Side-chain changes in a minibinder against a Planctomycetia DUF4325 domain-containing protein

The site on this DUF4325 domain-containing protein from Planctomycetia mixes exposed aliphatic side chains with small hydroxyl groups and charges of both signs. A binder has to cover the nonpolar patches while compensating the polar groups for the water they lose. The starting design is a helical minibinder of 94 residues. All structures and binding effects described here are computed predictions, and none has been measured.

Target sequence: MTPIRVVELIGPVCVDPEDGAVLCQQTHTALAQGACAILDFSGVRTLTSSFLNSAVSCLFANFSVDALSQRLNWTGLDSTDEKLVHLVLKNAARYYNATPDQQAAILSASNRALED

Starting binder sequence: MNKEVFEKFKKALEEYKEETDNENVKEFIEKLIKIIKEFKEKYDYDLEKLLKHLKSFYFNVIFADDDDDDFDDEFTDLLKLLLKKLSKVEKKLQ

Computed backbone of the complex, before any changes:
């Protein structure tokens, strides 16, 4: 099992959602093959929630929360980035376990609150 | 113009960091300031990108409020205020 070295795949500045989608695709490929996925953030200088949201969204759409908890691992994070990852994963799990009506309400309320 | 907006945003966060007793909030403010510095240096003060990332963080914060007191109401209110101000400045520049 070979870890995904995020600094090699993405670079030291992980802030763009498009880069998160790239990481998500690589992670999805490893998980779809039946392997565990190890995301190694060693060398990453900057990590944002927008990148992380994109990095995990396709995983929750294709794998159960239980499967991800057992087979997806994160390493190389400082304590604050670990808290950020935990926040994002917890929110994603809640979102993807919600009904379609609840999901739509969450997105609508959030988008409207910040537009004006 | 954008330079001044970035510095005001950073200053507001630094002031609240000094006022709060919430260590979680302090840590996340430090990360937000780091993000502001990266966008200053790498993206030449791109307000649209900054706003996008702060929106994402704000939504993660408010969606998580069913649990413990990881974030307080004063911090979330500050984030909302700053995001509204930043959004108004971005619209004026268009």
């Amino acid at each position: 099992m070979t870890p995904i070295r995020v600094v090699e795949l993405i670079g030291p500045v992980c802030v763009d959602p498009e880069d998160g989608a790239v990481l998500c695709q690589q992670t999805h490929t490893a998980l779809a093959q039946g392997a565990c996925a190890i995301l190694d953030f060693s060398g990453v200088r900057t990590l944002t929630s927008s990148f992380l949201n994109s990095a995990v969204s396709c995983l929750f759409a294709n794998f159960s929360v239980d499967a991800l908890s057992q087979r997806l691992n994160w390493t190389g994070l400082d304590s604050t980035d670990e808290k950020l990852v935990h926040l994002v994963l917890k929110n994603a799990a809640r979102y993807y376990n919600a009904t379609p009506d609840q999901q739509a309400a969450i997105l609508s309320a959030s988008n409207r609150a910040l537009e004006d | 113009m954008n330079k001044e907006v970035f510095e005001k945003f950073k200053k507001a966060l630094e002031e609240y960091k000094e006022e709060t007793d919430n260590e979680n909030v302090k840590e996340f403010i430090e990360k937000l300031i780091k993000i502001i510095k990266e966008f200053k240096e790498k993206y030449d003060y791109d307000l649209e990108k900054l706003l996008k990332h702060l929106k994402s963080f704000y939504f993660n914060v408010i969606f998580a409020d069913d649990d413990d007191d990881d974030f307080d109401d004063e911090f979330t209110d500050l984030l909302k205020l700053l995001l509204k101000k930043l959004s108004k400045v971005e619209k004026k520049l268009q």

Each variant is made from the working design, the best so far, and compared with it. Target residues are labelled as such, and all others belong to the binder.

The first variant carries E38K in helix 2, where the glutamate forms a salt bridge with target R45 and a hydrogen bond with target T46. Predicted affinity is lower. The lysine lies against target V13 and T46, and K34 loses its contacts with target R45. Replacing an attractive charge pair with two nearby positive charges probably explains the loss.

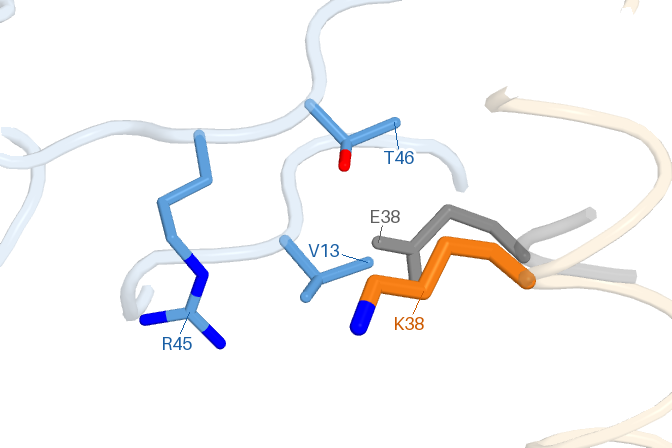
E38K beside target V13, R45 and T46, with the old side chain in gray, the new one in orange and target residues in blue. Only one of the repeated predictions is pictured each time, with dashes for its possible hydrogen bonds; a bond that most other predictions lack is treated as absent in the text.

H53N changes a helix 3 histidine that rests on target V15 and S50, hydrogen bonding to the backbone of the first and to the second. The change is predicted to strengthen binding and is carried forward. Asparagine keeps the backbone bond and gains packing and a hydrogen bond with target T48, while K31 reaches the backbone of target L47. A compact amide may fit these polar groups better than a ring.

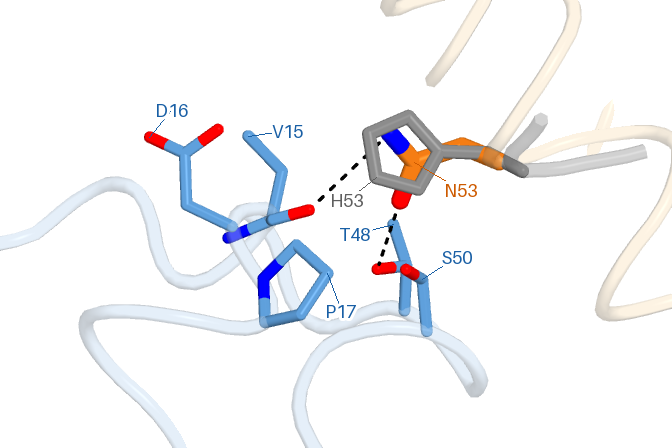
H53N with target V15, D16, P17, T48 and S50.

E38K is next combined with F71L. The glutamate pairs with target R45 and contacts target V13 and T46, while the loop phenylalanine covers target L87. This variant underperforms in silico by a wide margin and is dropped. No reliable binding geometry emerges, so new contacts cannot be assigned. Charge reversal probably contributes again, but the effect of F71L alone is unknown.

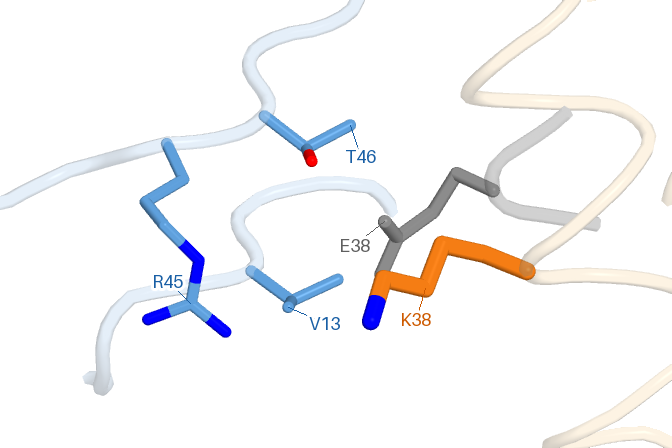
E38K in the paired variant, with target V13, R45 and T46.

In helix 2, N24D replaces an asparagine that hydrogen bonds to target K83. It is expected to reduce affinity. Aspartate forms a salt bridge with the same lysine, but K31 loses its bond to the backbone of target L47. The new ion pair may not repay that loss and the cost of desolvating a charge.

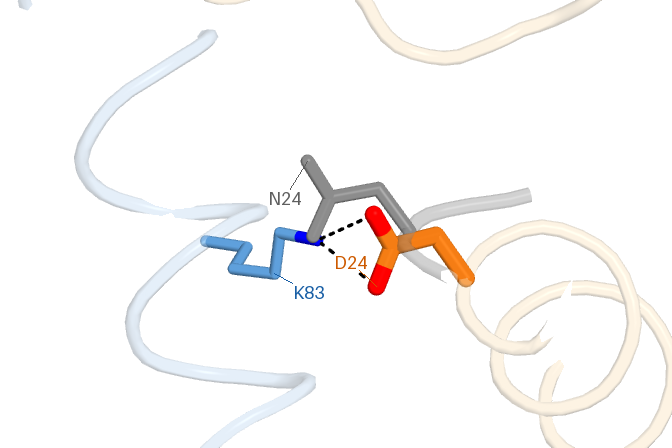
N24D beside target K83.

K80I alters a helix 4 lysine that lies against target L114. The change is predicted to destabilize the complex. Isoleucine only grazes target A113, and binder N53 no longer packs against target T48, although other contacts appear. The long methylene chain of lysine may reach a surface that a shorter, branched side chain cannot.

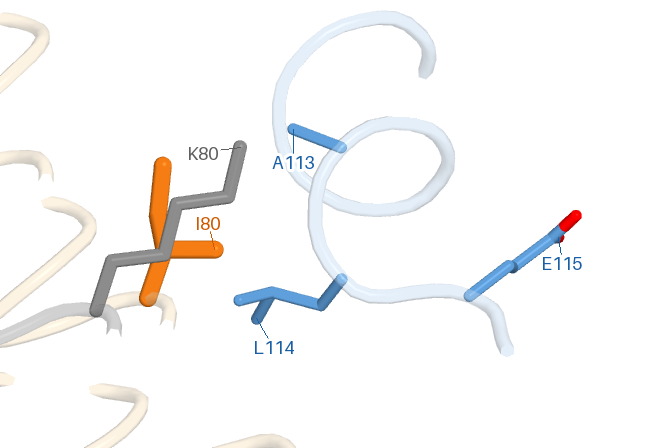
K80I with target A113, L114 and E115.

F57Y adds a hydroxyl to a helix 3 residue whose ring contacts target L84 and whose backbone bonds to target S49. Predicted affinity is lower. Tyrosine preserves both interactions, but F28 loses contact with target T80 and K83, and K31 with the backbone of target L47. Accommodating the hydroxyl may disturb helix 2 more than the contacts gained elsewhere can offset.

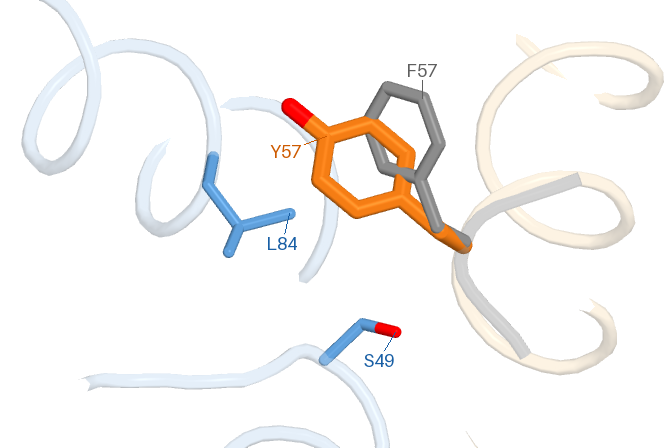
F57Y with target S49 and L84.

N53D puts a charge on the binder residue that hydrogen bonds to target T48 and the backbone of target V15. It is predicted to weaken binding, so asparagine stays. Aspartate bonds to target T48 and S50 but gives up target V15. Histidine and asparagine can both donate a side-chain hydrogen bond, whereas aspartate normally cannot, which suggests that a donor matters here.

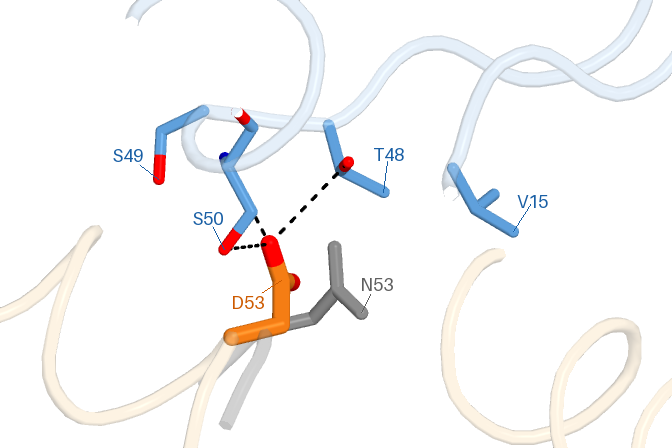
N53D with target V15, T48, S49 and S50.

N24Q lengthens by one methylene the amide that hydrogen bonds to target K83. The variant underperforms in silico. Glutamine makes only marginal contact with the lysine, and the bond disappears. Together with N24D, this suggests a preference for a short, neutral side chain in the current working design.

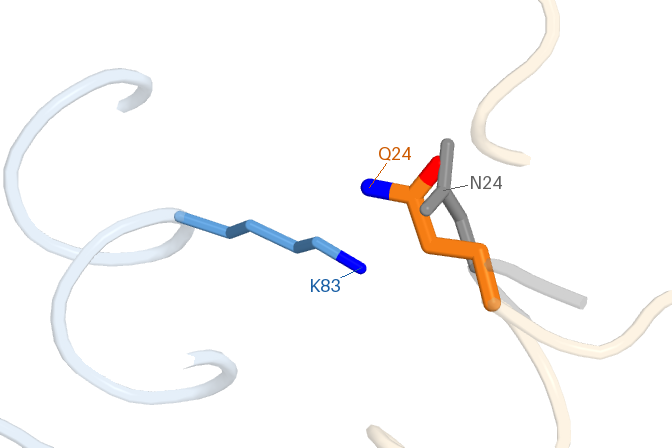
N24Q beside target K83.

F63I and L82V are introduced together. F63, in helix 3, packs against target N91 and I106 and bonds through its backbone to target R94, while L82 in helix 4 has no persistent target contact. Predicted affinity is much lower. Isoleucine keeps the same partners and valine stays off the interface, although K80 leaves target L114. These contacts do not explain so large a loss, which could reflect removal of the ring, poorer packing within the binder, or both.

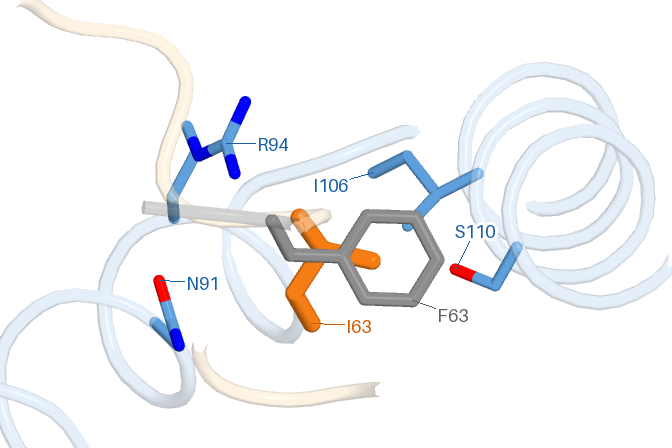
F63I with target N91, R94, I106 and S110.

L83W enlarges a helix 4 leucine that touches target L114. The change is predicted to weaken binding greatly. Tryptophan retains that contact and adds a hydrogen bond to the same residue's backbone, yet E27 and F28 both lose target K83, and K31 loses target L47. The bulky indole may shift the whole binder, trading a local gain for losses along helix 2.

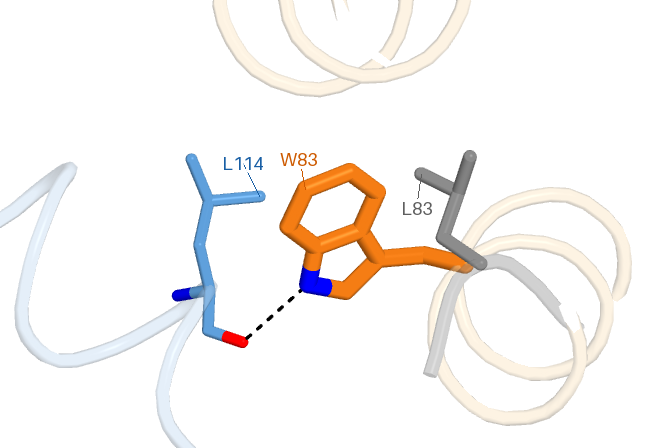
L83W beside target L114.

Another variant pairs F39I, at a helix 2 ring resting on target V15, with N60Q, at a helix 3 amide that contacts target L87 and hydrogen bonds to target N91. The pair is expected to enhance affinity, and both changes enter the working design. I39 has no stable target contact. Q60 keeps the old partners, adds packing against target S49 and V88, and bonds to target N53. Its longer reach is a plausible cause, although neither change is tested alone.

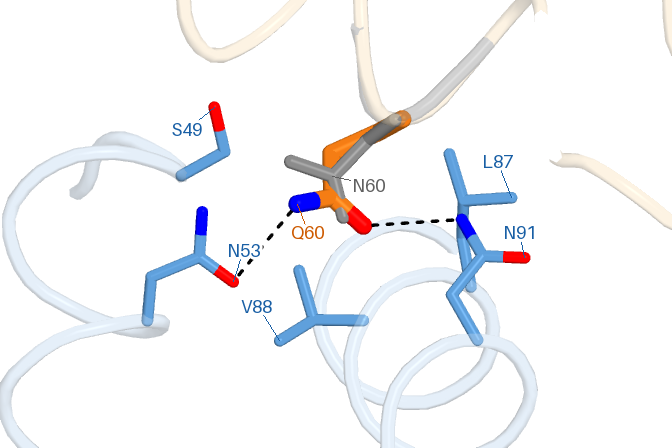
N60Q with target S49, N53, L87, V88 and N91.

S56E and F59Y both fall in helix 3. The serine hydrogen bonds to target S49, target N53 and the backbone of target S50, and the phenylalanine lies on target S110. Predicted affinity is essentially unchanged, and the pair is not retained. Glutamate packs against the serine's partners without those bonds, while tyrosine stays on target S110. Added packing by F63 and K80 may offset the polar losses.

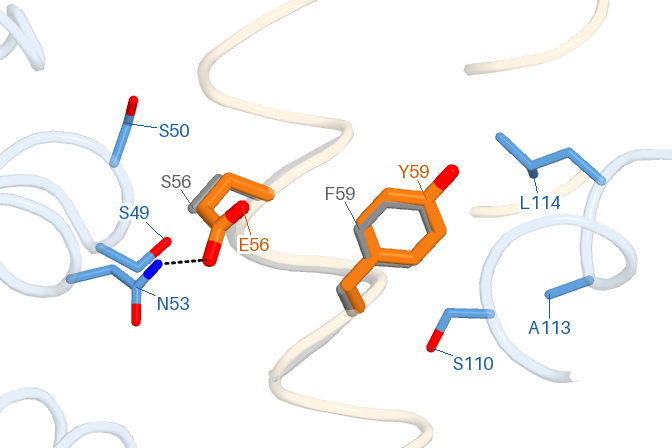
S56E and F59Y with target S49, S50, N53, S110, A113 and L114.

Further along helix 3, I62K accompanies F63Y. The isoleucine only brushes target A113, and the phenylalanine now contacts target I106 and S110, with its backbone bonded to target R94. This variant outperforms the working design in silico and replaces it. K62 has no lasting target contact, whereas Y63 packs against target N91, R94 and I106 and keeps the backbone bond. Better seating of the ring may outweigh losses elsewhere, including the bond from N24 to target K83, but the lysine could also contribute.

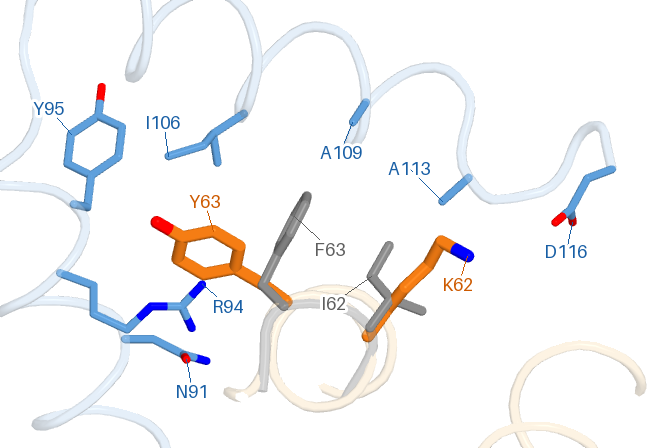
F63Y and I62K with target N91, R94, Y95, I106, A109, A113 and D116.

E27L is combined with F59I. The helix 2 glutamate forms a salt bridge with target K83 and a hydrogen bond with target T80, and F59 contacts target S110. The changes are predicted to destabilize the complex. Leucine offers target K83 only packing, while isoleucine still meets target S110. Loss of the glutamate's polar interactions is a likely cause, though it cannot be separated from removal of the ring.

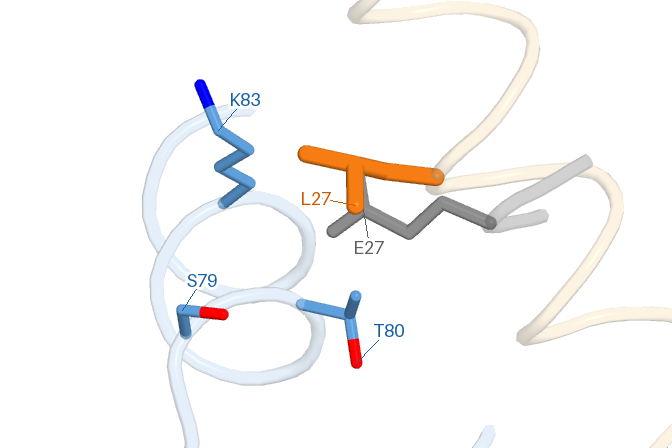
E27L with target S79, T80 and K83.

K42Y changes a helix 2 lysine lying on target V13, and the accompanying Y63F removes the hydroxyl from the ring against target N91, R94 and I106. Predicted affinity is lower. Both new residues keep the partners of the old ones, so the direct contacts offer no explanation. The result is compatible with a useful hydroxyl at position 63, but K42Y could equally be responsible.

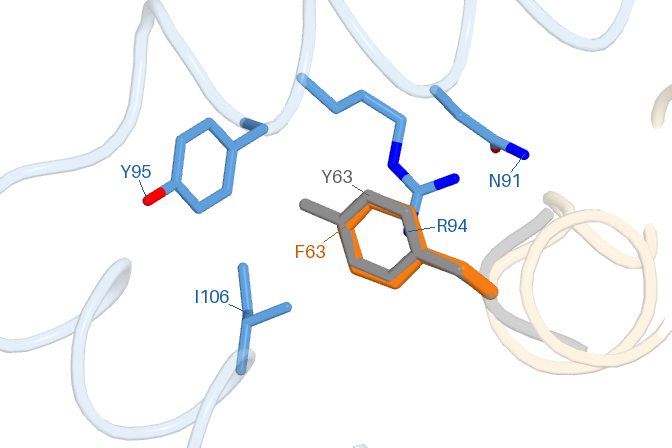
Y63F with target N91, R94, Y95 and I106.

Y63I, made alone, replaces the same ring on target N91, R94 and I106 with a branched aliphatic group. It is expected to reduce affinity, and tyrosine is kept. Isoleucine maintains the backbone bond to target R94 but no longer packs against that residue. A broad aromatic face probably covers this surface better, in agreement with the earlier variant containing F63I.

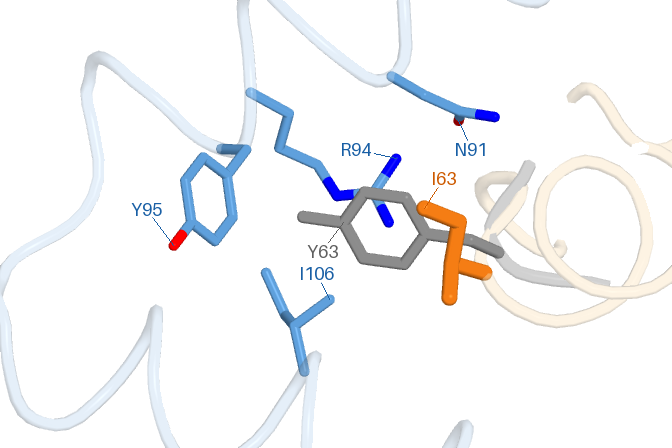
Y63I with target N91, R94, Y95 and I106.

K34R is paired with S56D. The helix 2 lysine lies along target R45 and bonds to its backbone, and the serine hydrogen bonds to target S49 and the backbone of target S50. The variant performs about equally in silico and is not adopted. Arginine packs against target T46 with its charge near target R45. Aspartate bonds to target S50 and keeps a backbone bond to target S49, while D68 gains a salt bridge with target K90. These gains and losses may cancel.

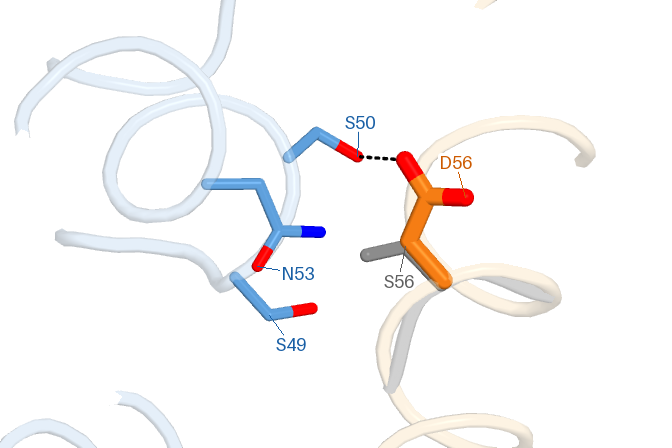
S56D with target S49, S50 and N53.

The best design overall carries F39I, H53N, N60Q, I62K and F63Y. Its predicted affinity is much higher than that of the starting design, and its interface is modelled with confidence.

Final binder sequence: MNKEVFEKFKKALEEYKEETDNENVKEFIEKLIKIIKEIKEKYDYDLEKLLKNLKSFYFQVKYADDDDDDFDDEFTDLLKLLLKKLSKVEKKLQ

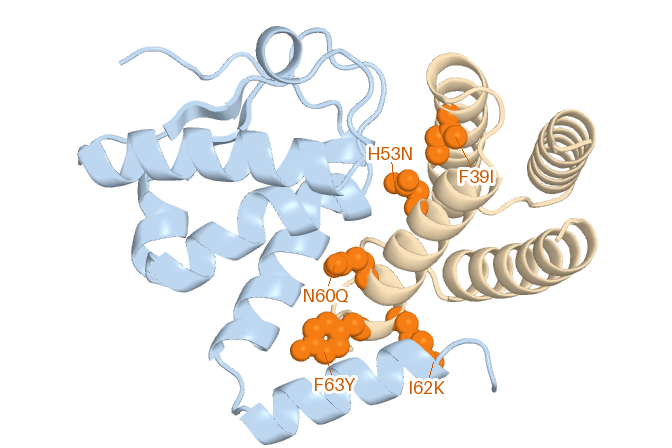
The whole final complex, with the target in pale blue, the binder in pale orange and side chains that differ from the start as orange spheres.

Against this target, the predictions favor an interface carried by helices 2 and 3. In helix 3, they favor a compact, neutral hydrogen bond donor at position 53 facing target V15 and T48, phenylalanine at 57 against target L84, and an aromatic ring at 63 across target N91, R94 and I106. Tyrosine at 63 and glutamine at 60, which reaches target L87, V88 and N91, appear preferable to the starting residues, although those comparisons rest on paired changes. Positions 56 and 34 seem more tolerant, with the same caveat.

In helix 2, the predictions favor glutamate at 38 opposite target R45, probably another at 27 opposite target K83, and asparagine at 24. In helix 4, they favor keeping lysine at 80 and leucine at 83 near the end of the target chain. They argue against a positive charge at 38, aspartate at 24 or 53, isoleucine at 63 or 80, and added bulk at 57 or 83. A new salt bridge or hydrogen bond does not by itself raise predicted affinity, and has to be weighed against the contacts it displaces.